An antibody Fv against monomethylamine corrinoid protein 2

The starting design was an antibody Fv, with a heavy (HC) and a light (LC) variable domain, modelled against monomethylamine corrinoid protein 2 (mtmC2) of Methanosarcina mazei.

Target sequence: MTNTEIFNKLTNAIVTQDIAGCAKLTQEALDAGISPLDIITKGLSPGMKIIGDKFEAAEIFLPQIMMSGKAMSSAMEILTPELEKTKVEGEEGTGLAITFVAEGDIHDIGHRLVTTMLGANGFDILDLGVDVLNETVIEEAAKRKGQKIILVGSALMTTSMLGQKDLMDRLREENLRDSVKCMFGGAPVSDKWIDEIGADATAENAAEAAKVALNVMK

Starting design: VH: QVQLVQSGAEVKKPGASVKVSCKASGYTFTRYYMNWVRQAPGQGLEWIGIIYPTGGSTWYDQKFKDRVTITVDKSTSTAYMELSSLRSEDTAVYYCARLPYRFGSPYAFDIWGQGTLVTVSS VL: EIVLTQSPATLSLSPGERATLSCRASQSVDSYGNSYMNWFQQKPGQPPKLLIHDASNRATGVPSRFSGSGSGTDFTLTISSLEPEDFAVYFCQQYSNWPYTFGGGTKVEIK

A model of the two together, with the target as the first chain:
């Protein structure tokens, strides 16, 4: 089986929500000597892009994208230890991405994908999870003052947007605003909102988020 | 019991300022957004703005942005709305309204204060 | 930004009759399978009271004669059989985008 055939099967496993098949194909790709980064960028991420595009086009609903997310997660459980063995990838100075879902929000579908894509693109990851208080984000950034840090916040609900503004206000109050870059995403987040709160960037999807984050950190 | 108790009615002249208070009780003040909404006599409801009590961050409707300040005092669980440069068109009942924002609760104004009549007349 | 237009402005009915109240948004208030539209009841001298959240879900303690429906830009509040205490003003309210906005209200009154 060629590498191209393996990548196409991985993409299809994501698109068809084949959780067990995705994990099995991921291990087979590793056993065939394919790098963890290639497995992610050439096999898995194209599948998540297809699913994301279908979701944006209203061709599928939340349950289907959640199931594709679970397939992606099963593959990442296998790949993360392999990526950690190659920590040298962080020596380029890409930076640390602190990822979180805003206080009051527990929807983690986009969050997991964004976190995965950031890691796949060379960021060190600190994943704070869901329902994260701004105080927690500030504490983690303050502990690491002097490092290249991007804060990556996700919100699925408009109800979380005031918390994004509060985080930016608090970063300024704590004299941390210049120590970090800040990116927010989610359905209600727009370029106008980013400008209003004084953040650095937004992105329309997880693949774009990784590209935007790399650009912001230059 | 959950309640919001507002300060009493006020009569003001044009050009003055008014500061209305809203004391919360029966719940954890910092776990809900606080909003201010007004209603001119015989008219509909008009949203003024919102505050995140934990951090104090606010967002105001553009039509009030230059004249309104919403604040909180966490130690007394009290929200305030100050409206300056008052005009006769500002005559209204001013309400505070609590807004749950955490998952599992409806995002809707579930508890309102009793209202504060502010009358602006020369 | 989002203008909510309620119709009719006044609805004159007798107890026991069915009331149908309309709310139209100037743009869709839907996202991710949810309609960001609430309904409130207001009686003279009282603050508004939450009736329906997210287009169709009754708030706690609201009688089953109240129902909400609709999506996108068109929403309806229905009172299946009016009781004396239901003669009040009803407002729709959207939270899809800031500023949050209310409709102009529909007054339900005794004919």
């Amino acid at each position: 089986m060629t590498n191209t055939e393996i990548f196409n099967k991985l993409t299809n496993a994501i698109v068809t929500q084949d959780i067990a098949g995705c994990a099995k194909l991921t291990q087979e790709a590793l056993d065939a000597g394919i790098s963890p980064l290639d497995i992610i960028t050439k096999g898995l991420s194209p599948g998540m892009k297809i699913i994301g595009d279908k979701f944006e086009a209203a061709e599928i609903f939340l349950p289907q994208i959640m199931m594709s997310g679970k397939a992606m997660s099963s593959a990442m459980e296998i790949l993360t230890p392999e990526l950690e063995k190659t920590k040298v990838e962080g020596e380029e100075g890409t930076g640390l991405a602190i990822t979180f879902v805003a206080e009051g929000d527990i929807h983690d579908i986009g969050h997991r994908l964004v976190t995965t894509m950031l890691g796949a693109n060379g960021f060190d990851i600190l994943d704070l999870g869901v329902d994260v208080l701004n105080e927690t984000v500030i504490e983690e950034a303050a502990k690491r003052k002097g490092q290249k840090i991007i804060l990556v916040g996700s919100a699925l609900m408009t109800t979380s947007m005031l918390g994004q503004k509060d985080l930016m206000d608090r970063l300024r109050e704590e004299n941390l605003r210049d120590s970090v870059k800040c990116m927010f995403g989610g359905a209600p987040v727009s370029d106008k909102w980013i400008d209003e709160i004084g953040a650095d960037a937004t992105a329309e999807n997880a693949a774009e988020a990784a590209k935007v984050a790399l650009n912001v950190m230059k | 019991q959950v309640q919001l108790v507002q300060s009493g009615a006020e009569v003001k002249k044009p050009g003055a300022s008014v500061k209305v208070s809203c004391k919360a009780s029966g719940y954890t003040f910092t776990r809900y957004y606080m909003n201010w909404v007004r209603q001119a006599p015989g008219q509909g409801l008009e949203w003024i703005g919102i505050i995140y009590p934990t951090g104090g961050s606010t967002w105001y409707d553009q039509k009030f942005k230059d004249r309104v300040t919403i604040t909180v005092d966490k130690s007394t669980s009290t929200a305030y709305m100050e409206l300056s440069s008052l005009r006769s068109e500002d005559t209204a009942v001013y309400y505070c309204a609590r807004l749950p924002y955490r998952f599992g609760s409806p995002y809707a104004f579930d508890i309102w204060g009793q209202g504060t009549l502010v009358t602006v007349s020369s | 930004e989002i203008v909510l237009t309620q119709s009719p402005a006044t609805l004159s009915l007798s107890p026991g009759e069915r009331a149908t109240l309309s709310c139209r948004a100037s743009q869709s208030v839907d996202s991710y399978g949810n309609s960001y539209m609430n309904w409130f009841q207001q009686k003279p001298g009282q603050p508004p009271k939450l009736l329906i959240h997210d287009a169709s879900n009754r708030a706690t303690g609201v009688p089953s004669r109240f129902s909400g429906s609709g999506s996108g830009t068109d929403f309806t509040l229905t009172i299946s059989s009016l009781e004396p205490e239901d003669f009040a003003v009803y407002f729709c309210q959207q939270y899809s985008n800031w500023p949050y906005t209310f409709g102009g209200g529909t007054k339900v009154e005794i004919k």

Numbering runs sequentially along each chain and follows no antibody scheme. All structures were computed, so every effect on binding is a prediction rather than a measurement.

The Fv sat across helices and neighbouring loops of the target. HC Y33, I50 and Y52 and LC W98 gathered around target L162. In CDR-H2, HC S57 hydrogen-bonded to target D166 and D169, and HC W59 to target E196. In CDR-H3, HC R102 formed salt bridges with target E103 and D131, while HC F103 lay against target I106 and H107. LC Y32 rested on target F55, L156 and A187. This design was the first reference, the running best on which each new design was built and against which it was judged.

1. HC T54S/Y101W probably lowered computed binding, and the reference was kept. HC position 54 had no steady contact with either side chain. In CDR-H3, Y101 had hydrogen-bonded to target E103. Tryptophan still lay against target E103 and G104, but exchanged that bond for a backbone hydrogen bond to target T159, and LC Y32 gained contact with target E56. The tyrosine hydroxyl may have suited the carboxylate better, though the two substitutions were not separated.

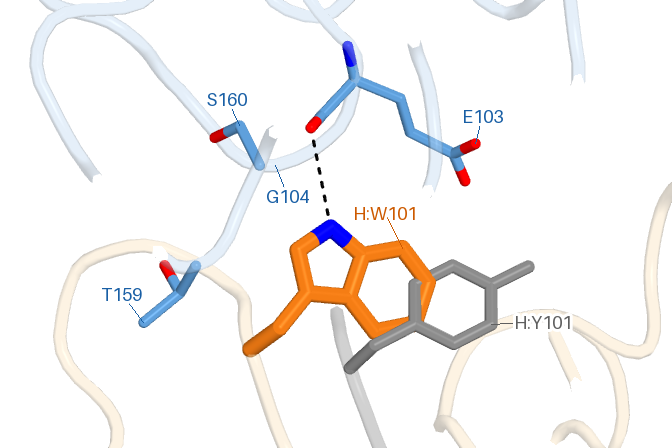
HC Y101W near target E103, G104, T159 and S160, with the old side chain in gray, the new one in orange and target residues in blue. Dashes in these pictures mark polar contacts in a single prediction; some don't hold up in repeat predictions, and the text doesn't count them.

2. HC T54S/T58E was predicted to impair binding slightly and was dropped. HC position 58, in CDR-H2, bonded to target K165 through its backbone both before and after, and S54 made no steady contact. These unchanged contacts did not explain the loss. An added negative charge might have been unwelcome near an already acidic surface.

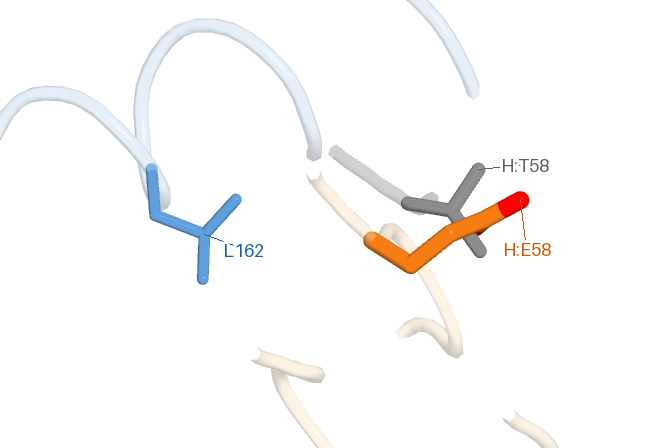
HC T58E shown with target L162.

3. HC S57Y/W59L was expected to be a far weaker binder and was discarded. The Fv could no longer be placed reliably on the target, so its new contacts were unknown. HC S57 had offered a small hydroxyl to target D166 and D169, and HC W59 had bonded to target E196. Tyrosine may have been too bulky beside the aspartates, and a leucine side chain cannot donate a hydrogen bond. Either or both could have been responsible.

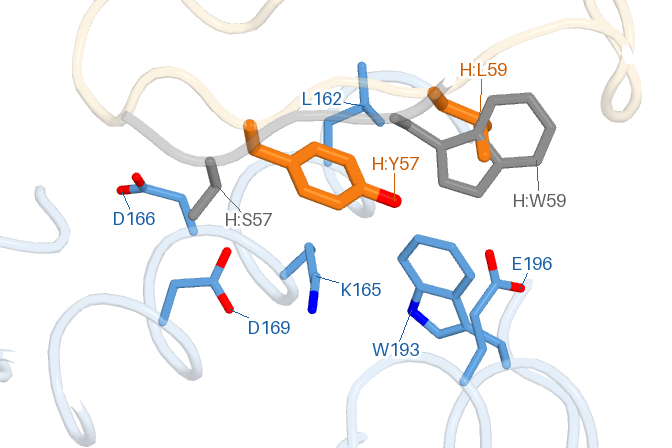
HC S57Y/W59L with target L162, K165, D166, D169, W193 and E196.

4. With HC T54S/G104D, computed binding went up, and this design became the reference. HC S54 now grazed target E135, while position 104 in CDR-H3 made no steady contact as glycine or aspartate. HC F103 lost contact with target H107, and LC Y32 with target F55. The contacts gave no clear reason for the gain. Replacing a flexible glycine may have restrained the loop, but that substitution was not tested alone.

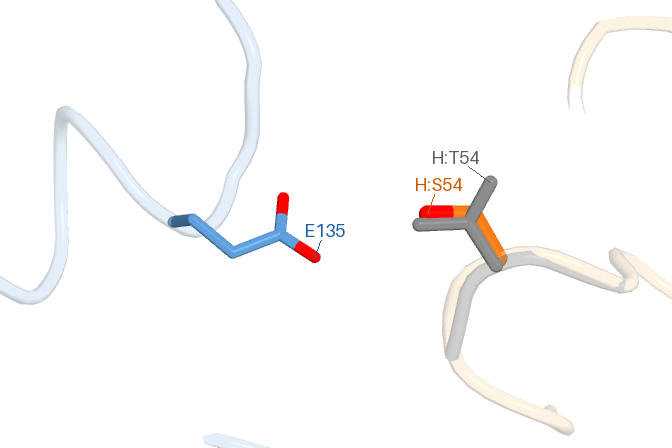
HC T54S beside target E135, with the old binder laid onto the new pose.

5. HC D104G with LC N97H/W98Y left computed binding about the same, so the reference stood. In CDR-L3, the smaller Y98 kept contact with target W193 but no longer reached target L162. HC W59 gained packing against target W193 and E196, and HC F103 regained target H107, perhaps in compensation. HC position 104 and LC position 97 had no steady contacts before or after.

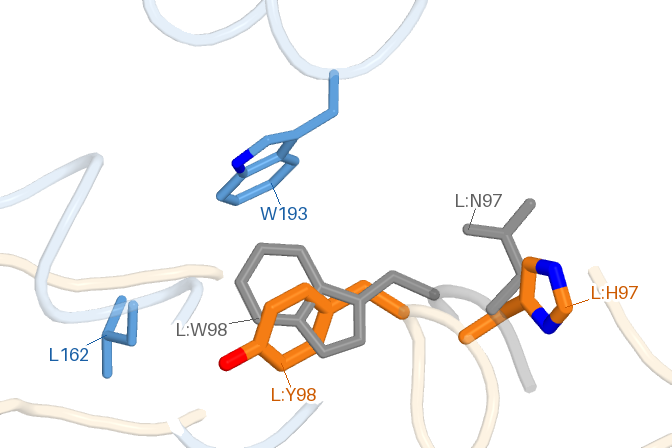
LC N97H/W98Y with target L162 and W193.

6. HC Y60L with LC S35T had no clear predicted effect and was not carried forward. Neither the framework position HC 60 nor the CDR-L1 position LC 35 engaged the target in either form. Elsewhere, HC F103 settled against target G104 and D131, and LC Y32 against target F55, without evident benefit.

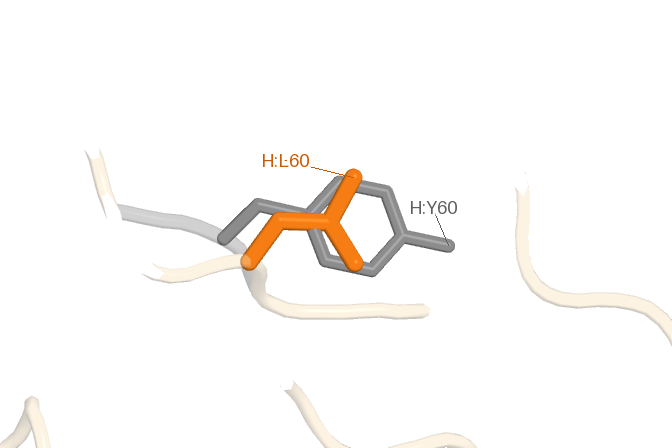
HC Y60L, with no target residue close enough to be drawn.

7. HC W59Y with LC S31N/W98Y was predicted to stabilize the complex and became the reference. HC Y59 kept the hydrogen bond to target E196 and also lay against target K165, W193 and E196. LC Y98 again retained target W193 and gave up L162, while LC N31 only brushed target T158, A187 and P188. A phenol at HC 59 plausibly suited this patch, offering a ring to the tryptophan and lysine and a hydroxyl to the glutamate. The gain, however, belonged to the three substitutions together.

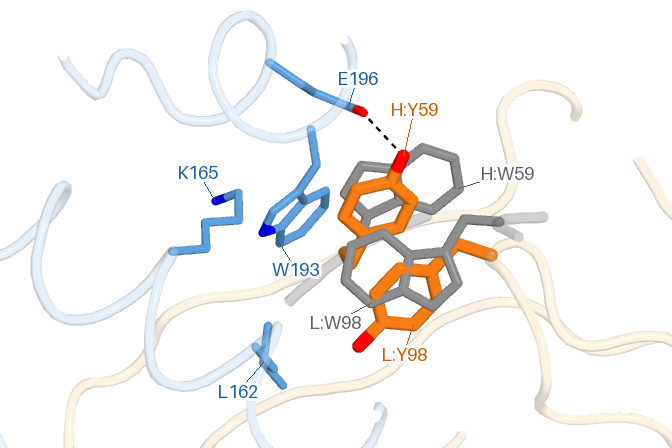
HC W59Y and LC W98Y with target L162, K165, W193 and E196.

8. HC T58Q with LC Y32K was expected to bind about as well as the reference, which was retained. HC Q58 preserved the backbone bond to target K165. LC Y32 had lain against target E56, L156 and A187, whereas lysine kept only A187 and brought its charge near the like charge of target K49. HC S54 lost a hydrogen bond to target E135. New backbone hydrogen bonds from HC G55, S57 and Y101 to target R170, D166 and T159, respectively, may have offset these costs.

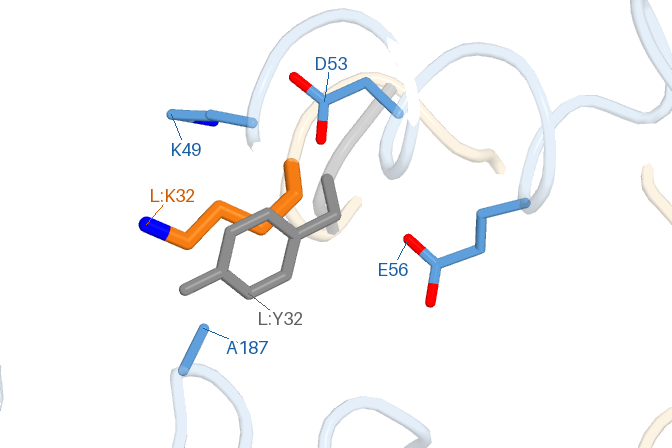
LC Y32K with target K49, D53, E56 and A187, the old binder laid onto the new pose.

9. Computed binding held level with HC Y60L/D104G and LC N31S, and none was kept. LC S31 gave up the asparagine's faint contacts with target T158, A187 and P188, and neither HC position held the target before or after. Backbone bonds appeared from HC S57 to target D166 and from HC Y101 to target T159, and HC F103 reached target L62. The light contacts at LC 31 seemed dispensable.

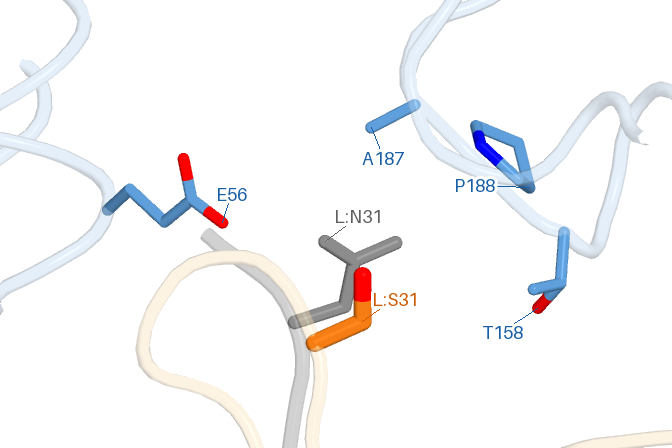
LC N31S with target E56, T158, A187 and P188.

10. HC R31K/Y33V/Y59N was predicted to destabilize the complex severely and was rejected. No dependable binding arrangement emerged. HC R31 had only grazed target E103, but Y33 in CDR-H1 had bonded to the backbone of target T159 and covered target L162, and HC Y59 had engaged target K165, W193 and E196. Valine and asparagine lack tyrosine's reach and aromatic face, so losing one or both rings was the likeliest cause.

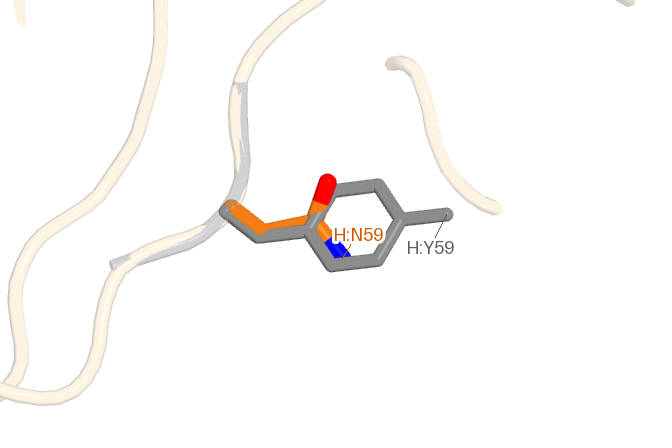
HC Y59N, with the old binder laid onto the new pose and no target residue near enough to be drawn.

11. HC Y60L with LC N31S/N34K/Q93L raised computed binding slightly and became the reference. LC S31 skimmed target L156, T158 and A187, and the other substituted positions had no steady contact. HC Y33 and L99 gained packing against target T159, and HC Y52 against target G163. Meanwhile, HC S54 and Y101 lost hydrogen bonds to target E135 and E103, respectively, and HC R102 left target G104. A small resettling of the interface may have produced the gain, with no single substitution identifiable as its source.

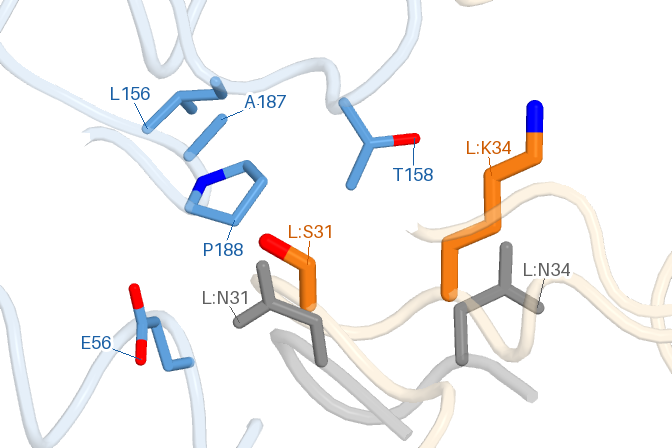
LC N31S/N34K with target E56, L156, T158, A187 and P188.

12. LC K34R/L93H was predicted to improve binding slightly and was adopted as the reference. In CDR-L1, R34 just reached target M157, which lysine had not, while H93 in CDR-L3 made no steady contact. HC Y101 recovered its hydrogen bond to target E103 and HC R102 its contact with target G104, though HC Y52 left target G163. The benefit may therefore have been indirect, through the seating of CDR-H3.

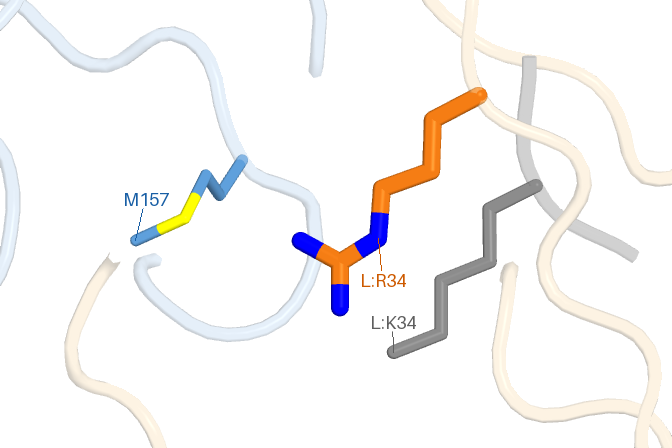
LC K34R beside target M157.

13. HC S54R alone left predicted binding essentially unchanged and was not kept. Serine had made no steady contact, whereas the long arginine lay against target L133 and E135. HC F103 and Y107 gained contact with target L62 and T159, respectively. LC Y32 gained a backbone bond to target E56 but left target F55, and LC Y36 lost its bond to the backbone of target T158. Gains and losses apparently cancelled.

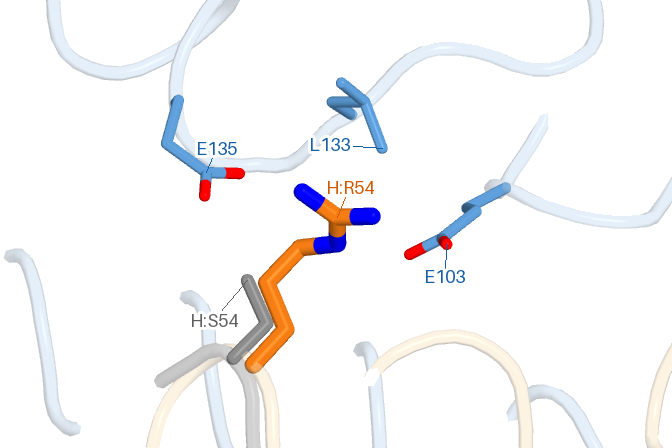
HC S54R with target E103, L133 and E135.

14. Computed binding went down with HC D104G and LC S35T/H93L, so the reference stayed. None of these positions held the target in either form. HC G55 gained a backbone bond to target R170 and HC F103 met target L62, which did not explain the decline. HC D104G and LC S35T had each appeared in neutral designs, hinting at LC H93L or the combination, although LC L93 had been tolerated in design 11.

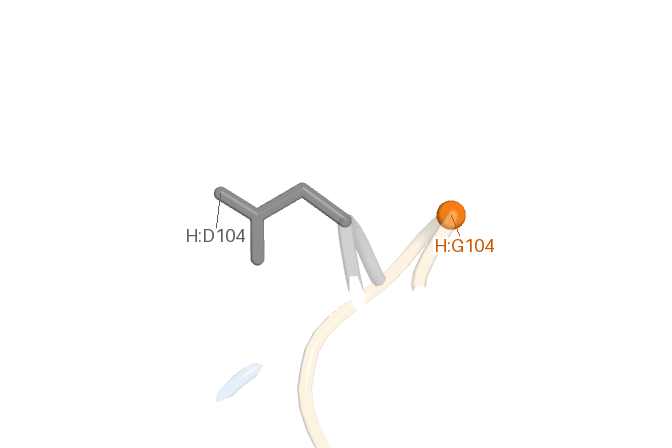
HC D104G, with no target residue within drawing distance.

15. LC S31N/S35T was expected to be neither a stronger nor a weaker binder and was set aside. LC N31 rested more fully on target T158 and A187 than serine had, and LC position 35 still made no steady contact. As in design 9, the choice between serine and asparagine seemed to matter little.

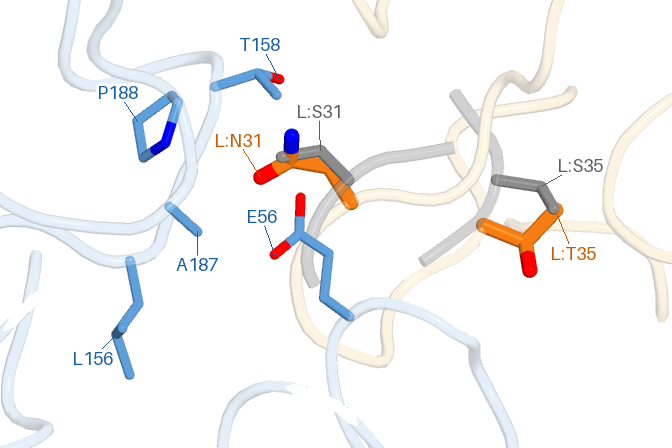
LC S31N/S35T with target E56, L156, T158, A187 and P188.

Design 12 was the best overall, carrying HC T54S/W59Y/Y60L/G104D and LC N34R/Q93H/W98Y. It was predicted to bind far better than the start, and its interface was modelled with confidence.

Final design: VH: QVQLVQSGAEVKKPGASVKVSCKASGYTFTRYYMNWVRQAPGQGLEWIGIIYPSGGSTYLDQKFKDRVTITVDKSTSTAYMELSSLRSEDTAVYYCARLPYRFDSPYAFDIWGQGTLVTVSS VL: EIVLTQSPATLSLSPGERATLSCRASQSVDSYGRSYMNWFQQKPGQPPKLLIHDASNRATGVPSRFSGSGSGTDFTLTISSLEPEDFAVYFCHQYSNYPYTFGGGTKVEIK

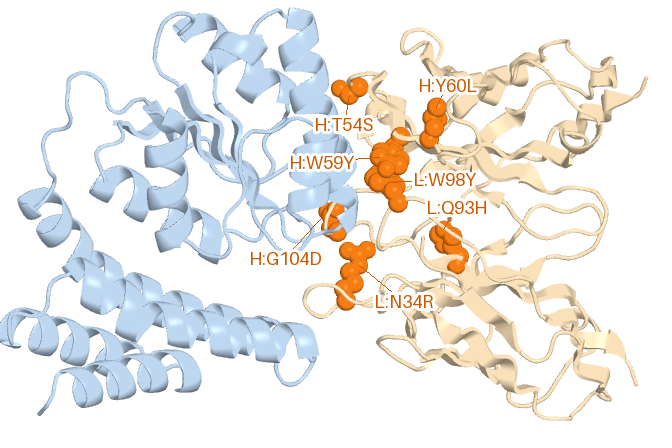
The whole final complex, with the target in pale blue, the binder in pale orange and side chains that differ from the start as orange spheres.

The predictions favored a binder that surrounded target L162 with aromatic and aliphatic side chains, here HC Y33, I50 and Y52, and met target W193 with the rings of HC Y59 and LC Y98. The target's acidic residues were matched by hydrogen-bond donors and a positive charge: small HC S57 at D166 and D169, HC Y59 at E196, HC Y52 and Y101 at E103, and HC R102 at D131. HC F103 covered target I106 and M157, while LC Y36 and the backbone of LC Y95 bonded to target T158.

HC 54 and LC 31 and 32 appeared tolerant, and extra contact at the first two did not by itself improve computed binding. Several retained substitutions had no steady target contact, so any contribution from them was presumably indirect. The predictions argued most strongly against combining a bulky HC 57 with an aliphatic HC 59, and against shortening the tyrosines at HC 33 and 59 together. More tentatively, they disfavored tryptophan at HC 101 and glutamate at HC 58.